Reshaping a nanobody against a NUDIX domain protein

The target was a NUDIX domain-containing protein from a Deltaproteobacteria bacterium.

Target sequence: MMIRPGVSAVILGPEGVLLQHRSDNYLWGLPGGAVEPGESVREALAREVREETGLEVEPLRLVGVYSSPEHHQIITYPDGNVIHYVSSCFECRITGGTIACGPESLACAWFDPERLPPDLMPISSIRIRDTLAREVSAFIR

Starting nanobody, numbered sequentially along the chain: QLQLVESGGGLVQAGGSMRLSCAASRNIDDFVLGWHRQAPGKQRELVAKIARTSTYYADSVKGRFTISRDNTKNTVYLQMNSLKVEDTAVYYCAAVDIETEQFYWGQGTQVTVSS

The predicted pose of the binder on its target:
Amino acid sequence: MMIRPGVSAVILGPEGVLLQHRSDNYLWGLPGGAVEPGESVREALAREVREETGLEVEPLRLVGVYSSPEHHQIITYPDGNVIHYVSSCFECRITGGTIACGPESLACAWFDPERLPPDLMPISSIRIRDTLAREVSAFIR
Amino acid sequence: QLQLVESGGGLVQAGGSMRLSCAASRNIDDFVLGWHRQAPGKQRELVAKIARTSTYYADSVKGRFTISRDNTKNTVYLQMNSLKVEDTAVYYCAAVDIETEQFYWGQGTQVTVSS
């Protein structure tokens, strides 16, 4: 099992929160992924959102850092690979682009935060709730 | 743990129909279930999945295949109609536990479509 840094984006609009339907685990989730060697978290965030949704975004604030196994930060992939993420979640605003699902995504759609899909990754539900809590300080989880 | 056992595969003529079944060892209410396939020399691909409120189908099977589930029997089905030779593959049942995100695979069942 290896530890990897990650990023995720909460993108809010009039119709709710933007989610992507993942091709790798059958679940809906927030846009995001691993930070690659040589990238800042800002660069990784922009790249992952662009690749998965077609959108250009910038972070408005850090919602939290998520590292605990109790917050679903140990992921077993279908190929049997196990990764422990230390992940930064950002509330983002759209600065450009139009929604176009990437090849790793089955669909992208807006969801009302009060009617999230039941097949949403639990960590995504937690991050959305944390974002909407509007706390001054970022969550440490 | 969850065990998945596929059945119903075999040989079928092009244009024919076949129904695959996947029996789960326990209650499947909190799982998303699906079918993957792997043709010789190709990567395993998602064919269909079913959540409580939605289904997904690969473009290559839309209109021909139907996924369904019977939670009282802990079973998921894949009805395959209008079969083509390119549907020949090993078909794998899969499930993901929504809470833990743990993935489970069956052993697979061979489907062979002859011309």
């Amino acid at each position: 099992m290896m530890i990897r840094p990650g990023v995720s984006a909460v993108i809010l609009g009039p119709e709710g929160v933007l989610l992507q339907h993942r091709s790798d685990n059958y679940l809906w989730g927030l846009p995001g992924g691993a930070v690659e060697p040589g990238e800042s978290v800002r660069e990784a965030l922009a790249r992952e959102v662009r690749e998965e949704t077609g959108l250009e975004v910038e972070p408005l604030r850090l919602v939290g850092v998520y590292s605990s196994p109790e917050h679903h930060q140990i992921i077993t992939y279908p190929d049997g690979n196990v990764i422990h993420y230390v992940s930064s979640c950002f509330e983002c605003r759209i600065t450009g682009g139009t929604i176009a699902c990437g090849p790793e995504s089955l669909a992208c759609a807006w969801f009302d935060p009060e009617r999230l899909p039941p097949d949403l990754m639990p960590i995504s539900s937690i991050r959305i709730r944390d974002t909407l809590a509007r706390e001054v300080s970022a969550f440490i989880r | 743990q969850l065990q998945l056992v596929e059945s119903g595969g075999g040989l079928v003529q092009a244009g024919g129909s076949m129904r695959l079944s996947c029996a789960a060892s326990r209650n499947i209410d909190d799982f998303v279930l699906g079918w993957h396939r792997q043709a010789p020399g190709k990567q395993r691909e998602l064919v269909a999945k079913i959540a409580r409120t939605s289904t997904y189908y690969a473009d290559s099977v839309k209109g021909r295949f139907t996924i369904s589930r019977d939670n009282t029997k802990n079973t998921v089905y894949l009805q395959m109609n209008s079969l083509k030779v390119e549907d020949t593959a090993v078909y794998y049942c899969a499930a993901v536990d929504i809470e833990t995100e743990q993935f489970y695979w069956g052993q697979g069942t061979q489907v062979t479509v002859s011309s």

Nobody measured binding here: every structure and outcome came from a computational prediction.

In the first step, T53→N + E101→D + F103→K was expected to weaken binding greatly. In the binder's CDR3 loop, E101 had rested against target L27, M121 and P122, and F103 against target N25, Y26 and P78, while T53 in CDR2 only grazed target P118. The variant could not be placed reliably on the target. Trading an aromatic ring for a charge may have been costly, but the three effects could not be separated. The starting design remained the parent sequence.

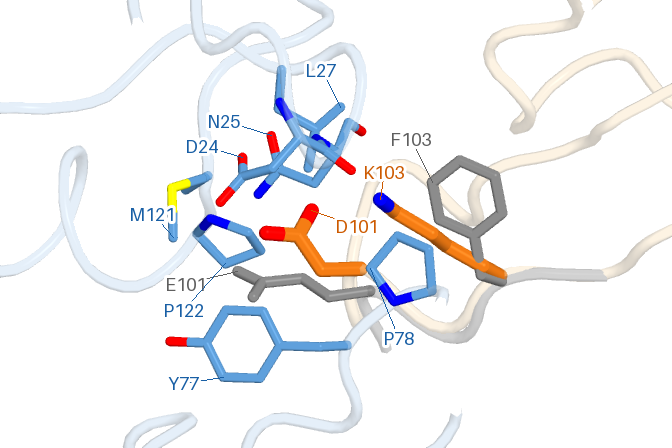
E101→D and F103→K laid onto the earlier pose, with old side chains in gray, new ones in orange and target residues, including N25, L27, P78 and M121, in blue. Here and below, any dashes link polar atoms that lie close in one sampled model; the text counts only contacts that most of the models share.

Should the binder carry G34→Y, the next prediction said, its affinity would fall sharply. This CDR1 glycine had lightly touched target Y26, and with tyrosine there no dependable pose emerged. Glycine has only a hydrogen for a side chain, so there may have been no room for a large ring beside the target's tyrosine.

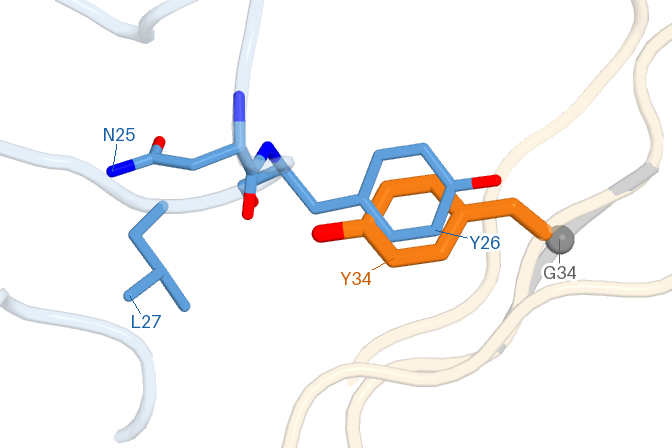
G34→Y overlaid on the earlier pose, beside target N25, Y26 and L27.

Let's talk about A94→V + E99→I + F103→Y. It badly hurt predicted binding. Binder A94 and F103 had both leaned on target Y26, and the backbone of binder E99 had hydrogen-bonded to target H72. Enlarging two CDR3 side chains around that tyrosine could have crowded it, although there was no trustworthy complex in which to check.

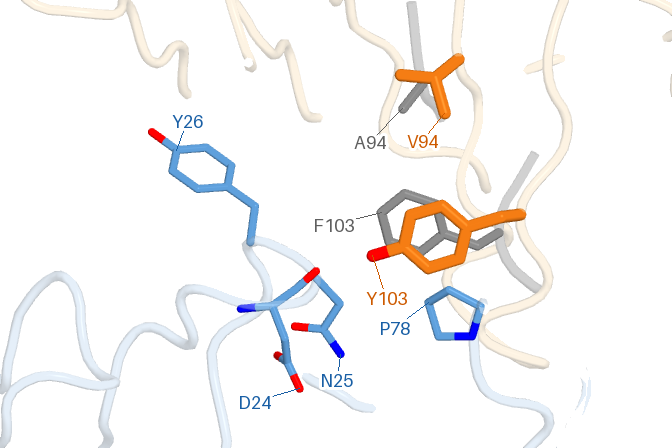
F103→Y and A94→V with target D24, N25, Y26 and P78.

The modelled affinity of the L33→R + G34→D + T53→S variant, set against the parent sequence, came out far behind. The old contacts were all faint: binder L33 and G34 with target Y26, and binder T53 with target P118. The new pose was uncertain. One possible reason was the aspartate, since burying a charge against an aromatic ring strips away its water with little in return.

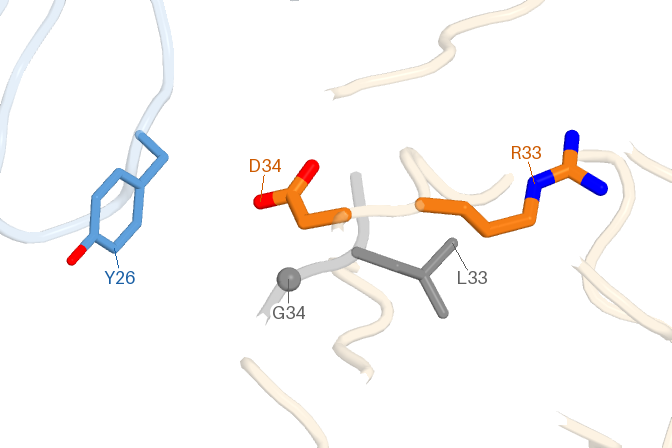
G34→D and L33→R near target Y26.

The status of S54→Y + V96→T + E101→W was a predicted affinity far below that of the parent sequence. S54 in CDR2 had brushed target D119. In CDR3, V96 had sat against target Y26 and L27, and E101 against target L27, M121 and P122. The step added two bulky rings and made a hydrophobic position more polar, but without a credible pose the loss could not be traced to any one replacement.

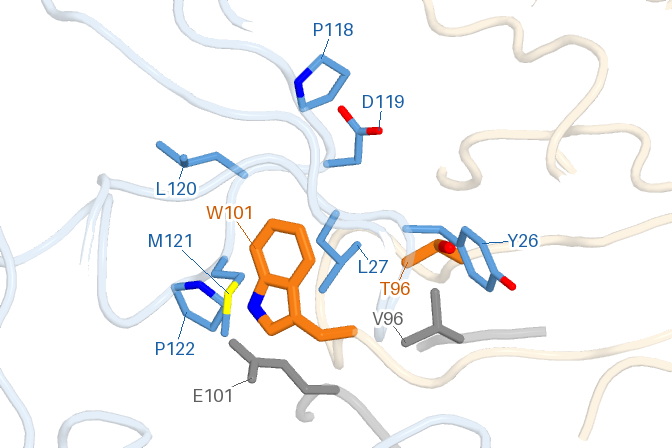
E101→W and V96→T with target Y26, L27, M121 and P122.

Taken as a set, K49→M + V96→Q + I98→Y appeared to disfavor binding strongly in the prediction. K49 in CDR2 had formed a salt bridge with target D119 and hydrogen bonds to target H21 and the backbone of target Y26. Binder V96 had contacted target Y26 and L27, and binder I98 had met target D119. Methionine has neither lysine's charge nor its hydrogen bond donors, which made it a plausible, though unisolated, reason that no convincing complex formed.

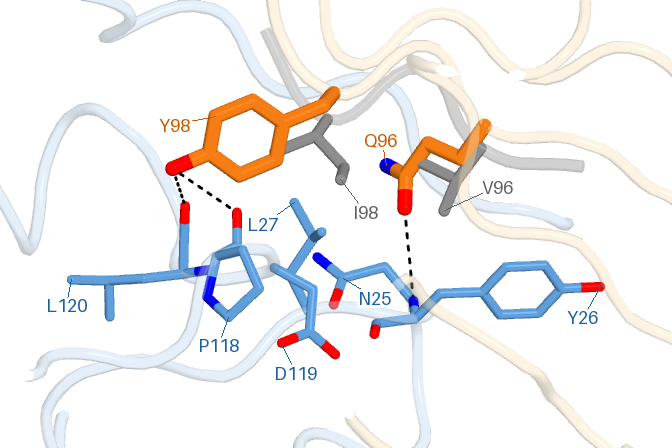
I98→Y and V96→Q among target Y26, L27, P118 and D119.

V32→S + E101→G + F103→I was expected to improve binding, and it became the parent sequence. All three side chains shrank. Position 32 in CDR1 gave up packing on target Y26 and only skimmed target L27 and D119. Binder G101 had just light contact with target N25 and L27, while I103 held on to target N25 and Y26 but let go of P78.

Elsewhere, binder R52 and S54 settled against target P118, and binder E99 against target H72. Binder H36 lost its hydrogen bond to target Y26, and binder K49 and Y56 stopped packing against target H21 and L106, respectively. Less bulk may have let the nanobody sit more comfortably, but the credit belonged to the trio.

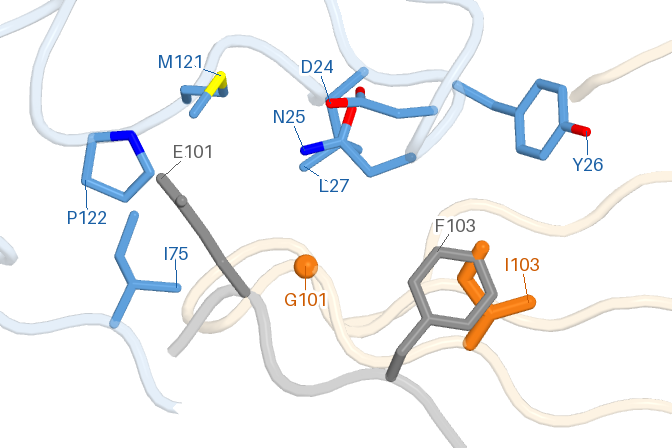
F103→I and E101→G with target N25, Y26, L27, M121 and P122.

With K49→V + Y56→R + G101→A in the binder, affinity was predicted to fall steeply from that of the new parent sequence. Binder K49 had still held its salt bridge and both hydrogen bonds, Y56 in CDR2 had lain against target H21, and G101 had grazed target N25 and L27. No reliable pose was found. Valine cannot make lysine's polar bonds, so this second loss involving K49 suggested that they mattered, though again other replacements came along.

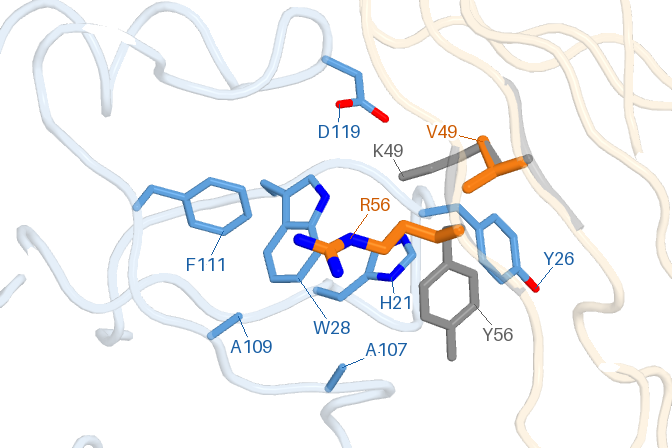
K49→V and Y56→R superimposed on the earlier pose, with target H21, Y26, W28 and D119.

Next came S32→G + S54→K + G101→D, which did great harm to modelled binding. Binder S54 had been nestled against target P118, while binder S32 and G101 made only glancing contacts around target L27. Proline and leucine offer no partner for a charge, which might have counted against lysine and aspartate, but the variant's placement was too uncertain to tell.

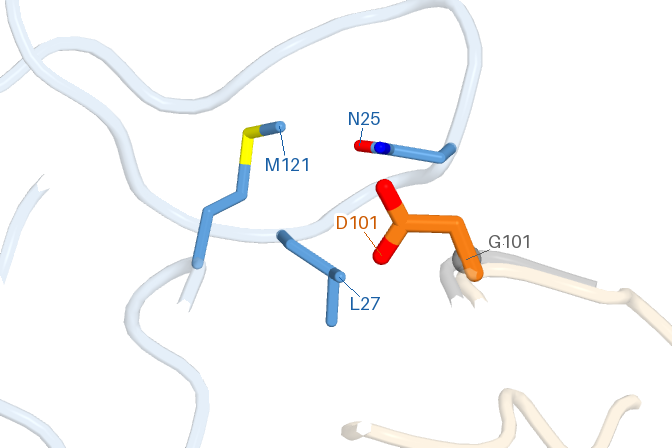
G101→D laid onto the earlier pose, near target N25, L27 and M121.

The computed affinity of the Y56→I variant came out far behind that of the parent sequence. The binder's tyrosine had rested on target H21, and this single replacement was enough to leave the pose unresolved. Isoleucine is hydrophobic too, but it is shorter and branches close to the backbone, so the position seemed to need the reach or flat face of a ring.

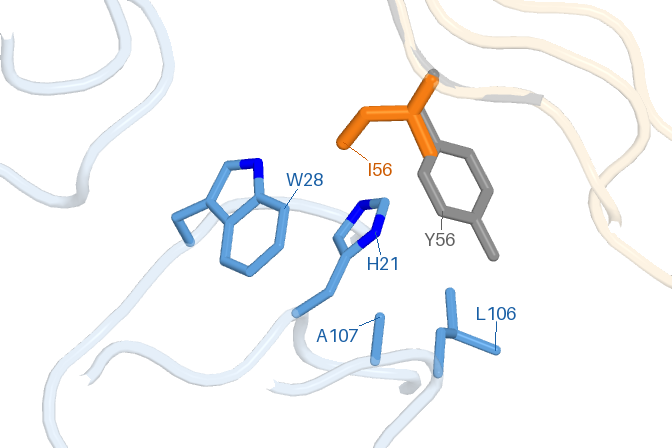
Y56→I overlaid on the earlier pose, with target H21, W28, L106 and A107.

For A51→S, the verdict was a predicted affinity much diminished versus the parent sequence. This CDR2 alanine had sat against target D119. A serine might have been expected to hydrogen-bond to that aspartate, yet the variant had no dependable pose. The contacts did not explain so large an effect from one hydroxyl group.

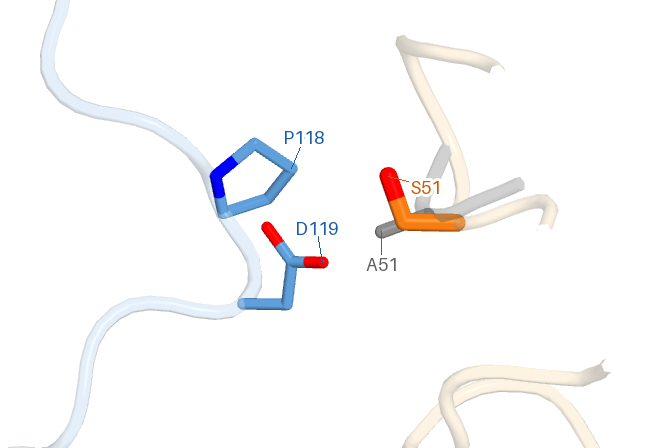
A51→S beside target P118 and D119.

Taken together, S32→V + S54→R + G101→N appeared highly unfavorable for predicted binding. The step restored the binder's original valine at 32, put a long cation where S54 had met target P118, and added a side chain at 101, near target N25 and L27. The complex could not be modelled with confidence. As with the earlier lysine variant, a positive charge at 54 came with the loss of G101, so either could have contributed.

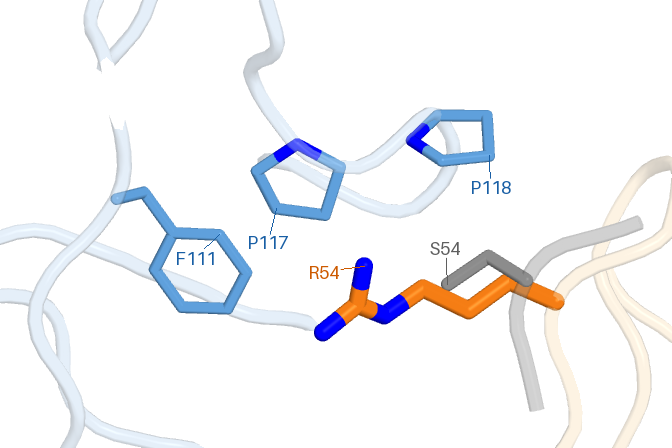
S54→R with target F111, P117 and P118.

S32→H + A51→H + E99→N was expected to weaken binding severely. Binder S32 and A51 had both been close to target D119, and binder E99 had touched and hydrogen-bonded to target H72. Two imidazole rings in place of small side chains may have overfilled the space by the aspartate, though no firm pose was available to show it.

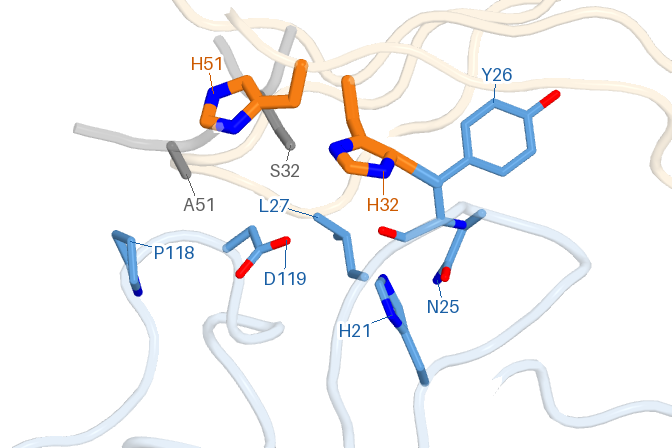
S32→H and A51→H among target H21, Y26, L27 and D119.

Were the binder to carry Y56→L, its computed affinity would fall, though less than with isoleucine. Leucine kept the contact with target H21, and binder V96 gained one with target N25, so the contacts alone did not account for the decline. Branching farther from the backbone, leucine perhaps imitated tyrosine better than isoleucine had, while still lacking its broad aromatic surface.

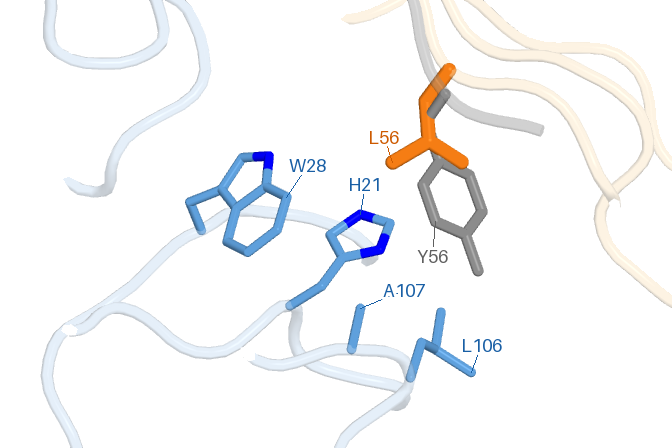
Y56→L with target H21, W28, L106 and A107.

Let's turn to V96→M. It hurt predicted binding a great deal. The CDR3 valine had pressed against target L27, and the methionine variant found no convincing position on the target. Both side chains are hydrophobic, so the extra length seemed the likelier problem.

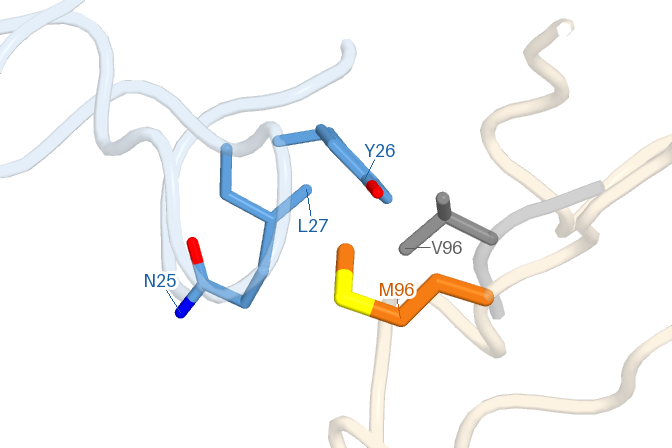
V96→M near target N25, Y26 and L27.

Set against the parent sequence, the predicted affinity of the V96→G variant came out ahead, and the replacement was carried forward. Glycine gave up the packing on target L27 and only brushed target Y26, and the pose shifted. Binder H36 regained its hydrogen bond to target Y26, binder S32 closed on target D119, and framework L46 moved from target Y26 to H21. Binder Y56 and E99 lost their packing on target H21 and H72, respectively. Removing the side chain apparently allowed a better seating, a reading that also fitted the poor showing of methionine.

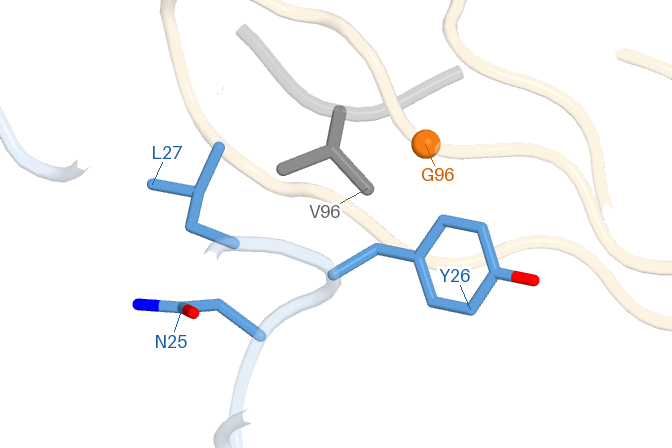
V96→G near target N25, Y26 and L27.

As for S54→Y, predicted affinity improved over the parent sequence, and it too was kept. The binder's serine had scarcely reached target P117 and P118. Tyrosine lay against target F111, R115, P117 and P118 and hydrogen-bonded to the backbone of R115. Binder L46 also gained target W28 and L106, while binder Y56 lost target A109. Aromatic rings pack well against proline and phenylalanine, which probably explained the gain. The same replacement had been part of a losing trio on the starting design, a reminder that a combination says little about each member in another setting.

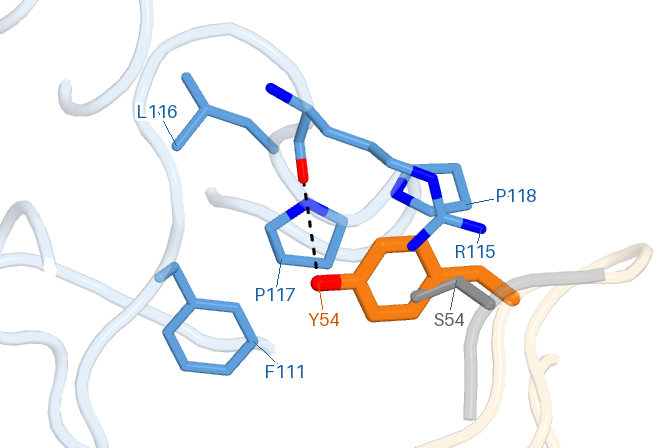
S54→Y with target F111, R115, L116, P117 and P118.

The best design overall carried V32→S + S54→Y + V96→G + E101→G + F103→I. It had a confidently modelled interface and was predicted to bind far better than the starting nanobody.

Final sequence: QLQLVESGGGLVQAGGSMRLSCAASRNIDDFSLGWHRQAPGKQRELVAKIARTYTYYADSVKGRFTISRDNTKNTVYLQMNSLKVEDTAVYYCAAGDIETGQIYWGQGTQVTVSS

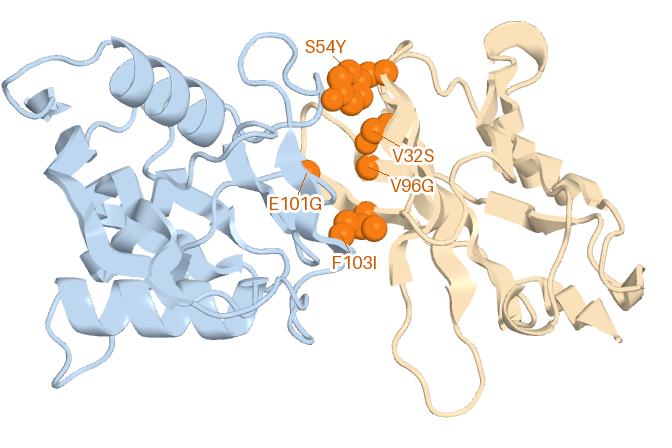
The whole final complex, with the target in pale blue, the binder in pale orange and the side chains that differ from the start as orange spheres.

The predictions favored a binder that cradled target Y26, with hydrogen bonds from binder H36 and the backbone of G34, and compact hydrophobic side chains at binder A94 and I103. They also favored designs that kept binder K49, whose positive amine linked target H21, D119 and the backbone of Y26, although it was never replaced alone. Tyrosine was preferred at binder 54, on the target patch of F111, P117 and P118, and at binder 56, which finished against target W28 and A107. The framework contributed too, with hydrophobic L46 on target H21, W28, L106 and A107, and Q43 on target P103.

Around those anchors, the predictions favored small binder residues: glycine at 34 and 96, alanine at 51 and, as a group, S32, G101 and I103. The things to avoid were bulk at 34 or 96, even a serine at 51, and aliphatic stand-ins for Y56. On the weaker evidence of combined replacements, the predictions also argued against removing K49 or putting a positive charge at 54.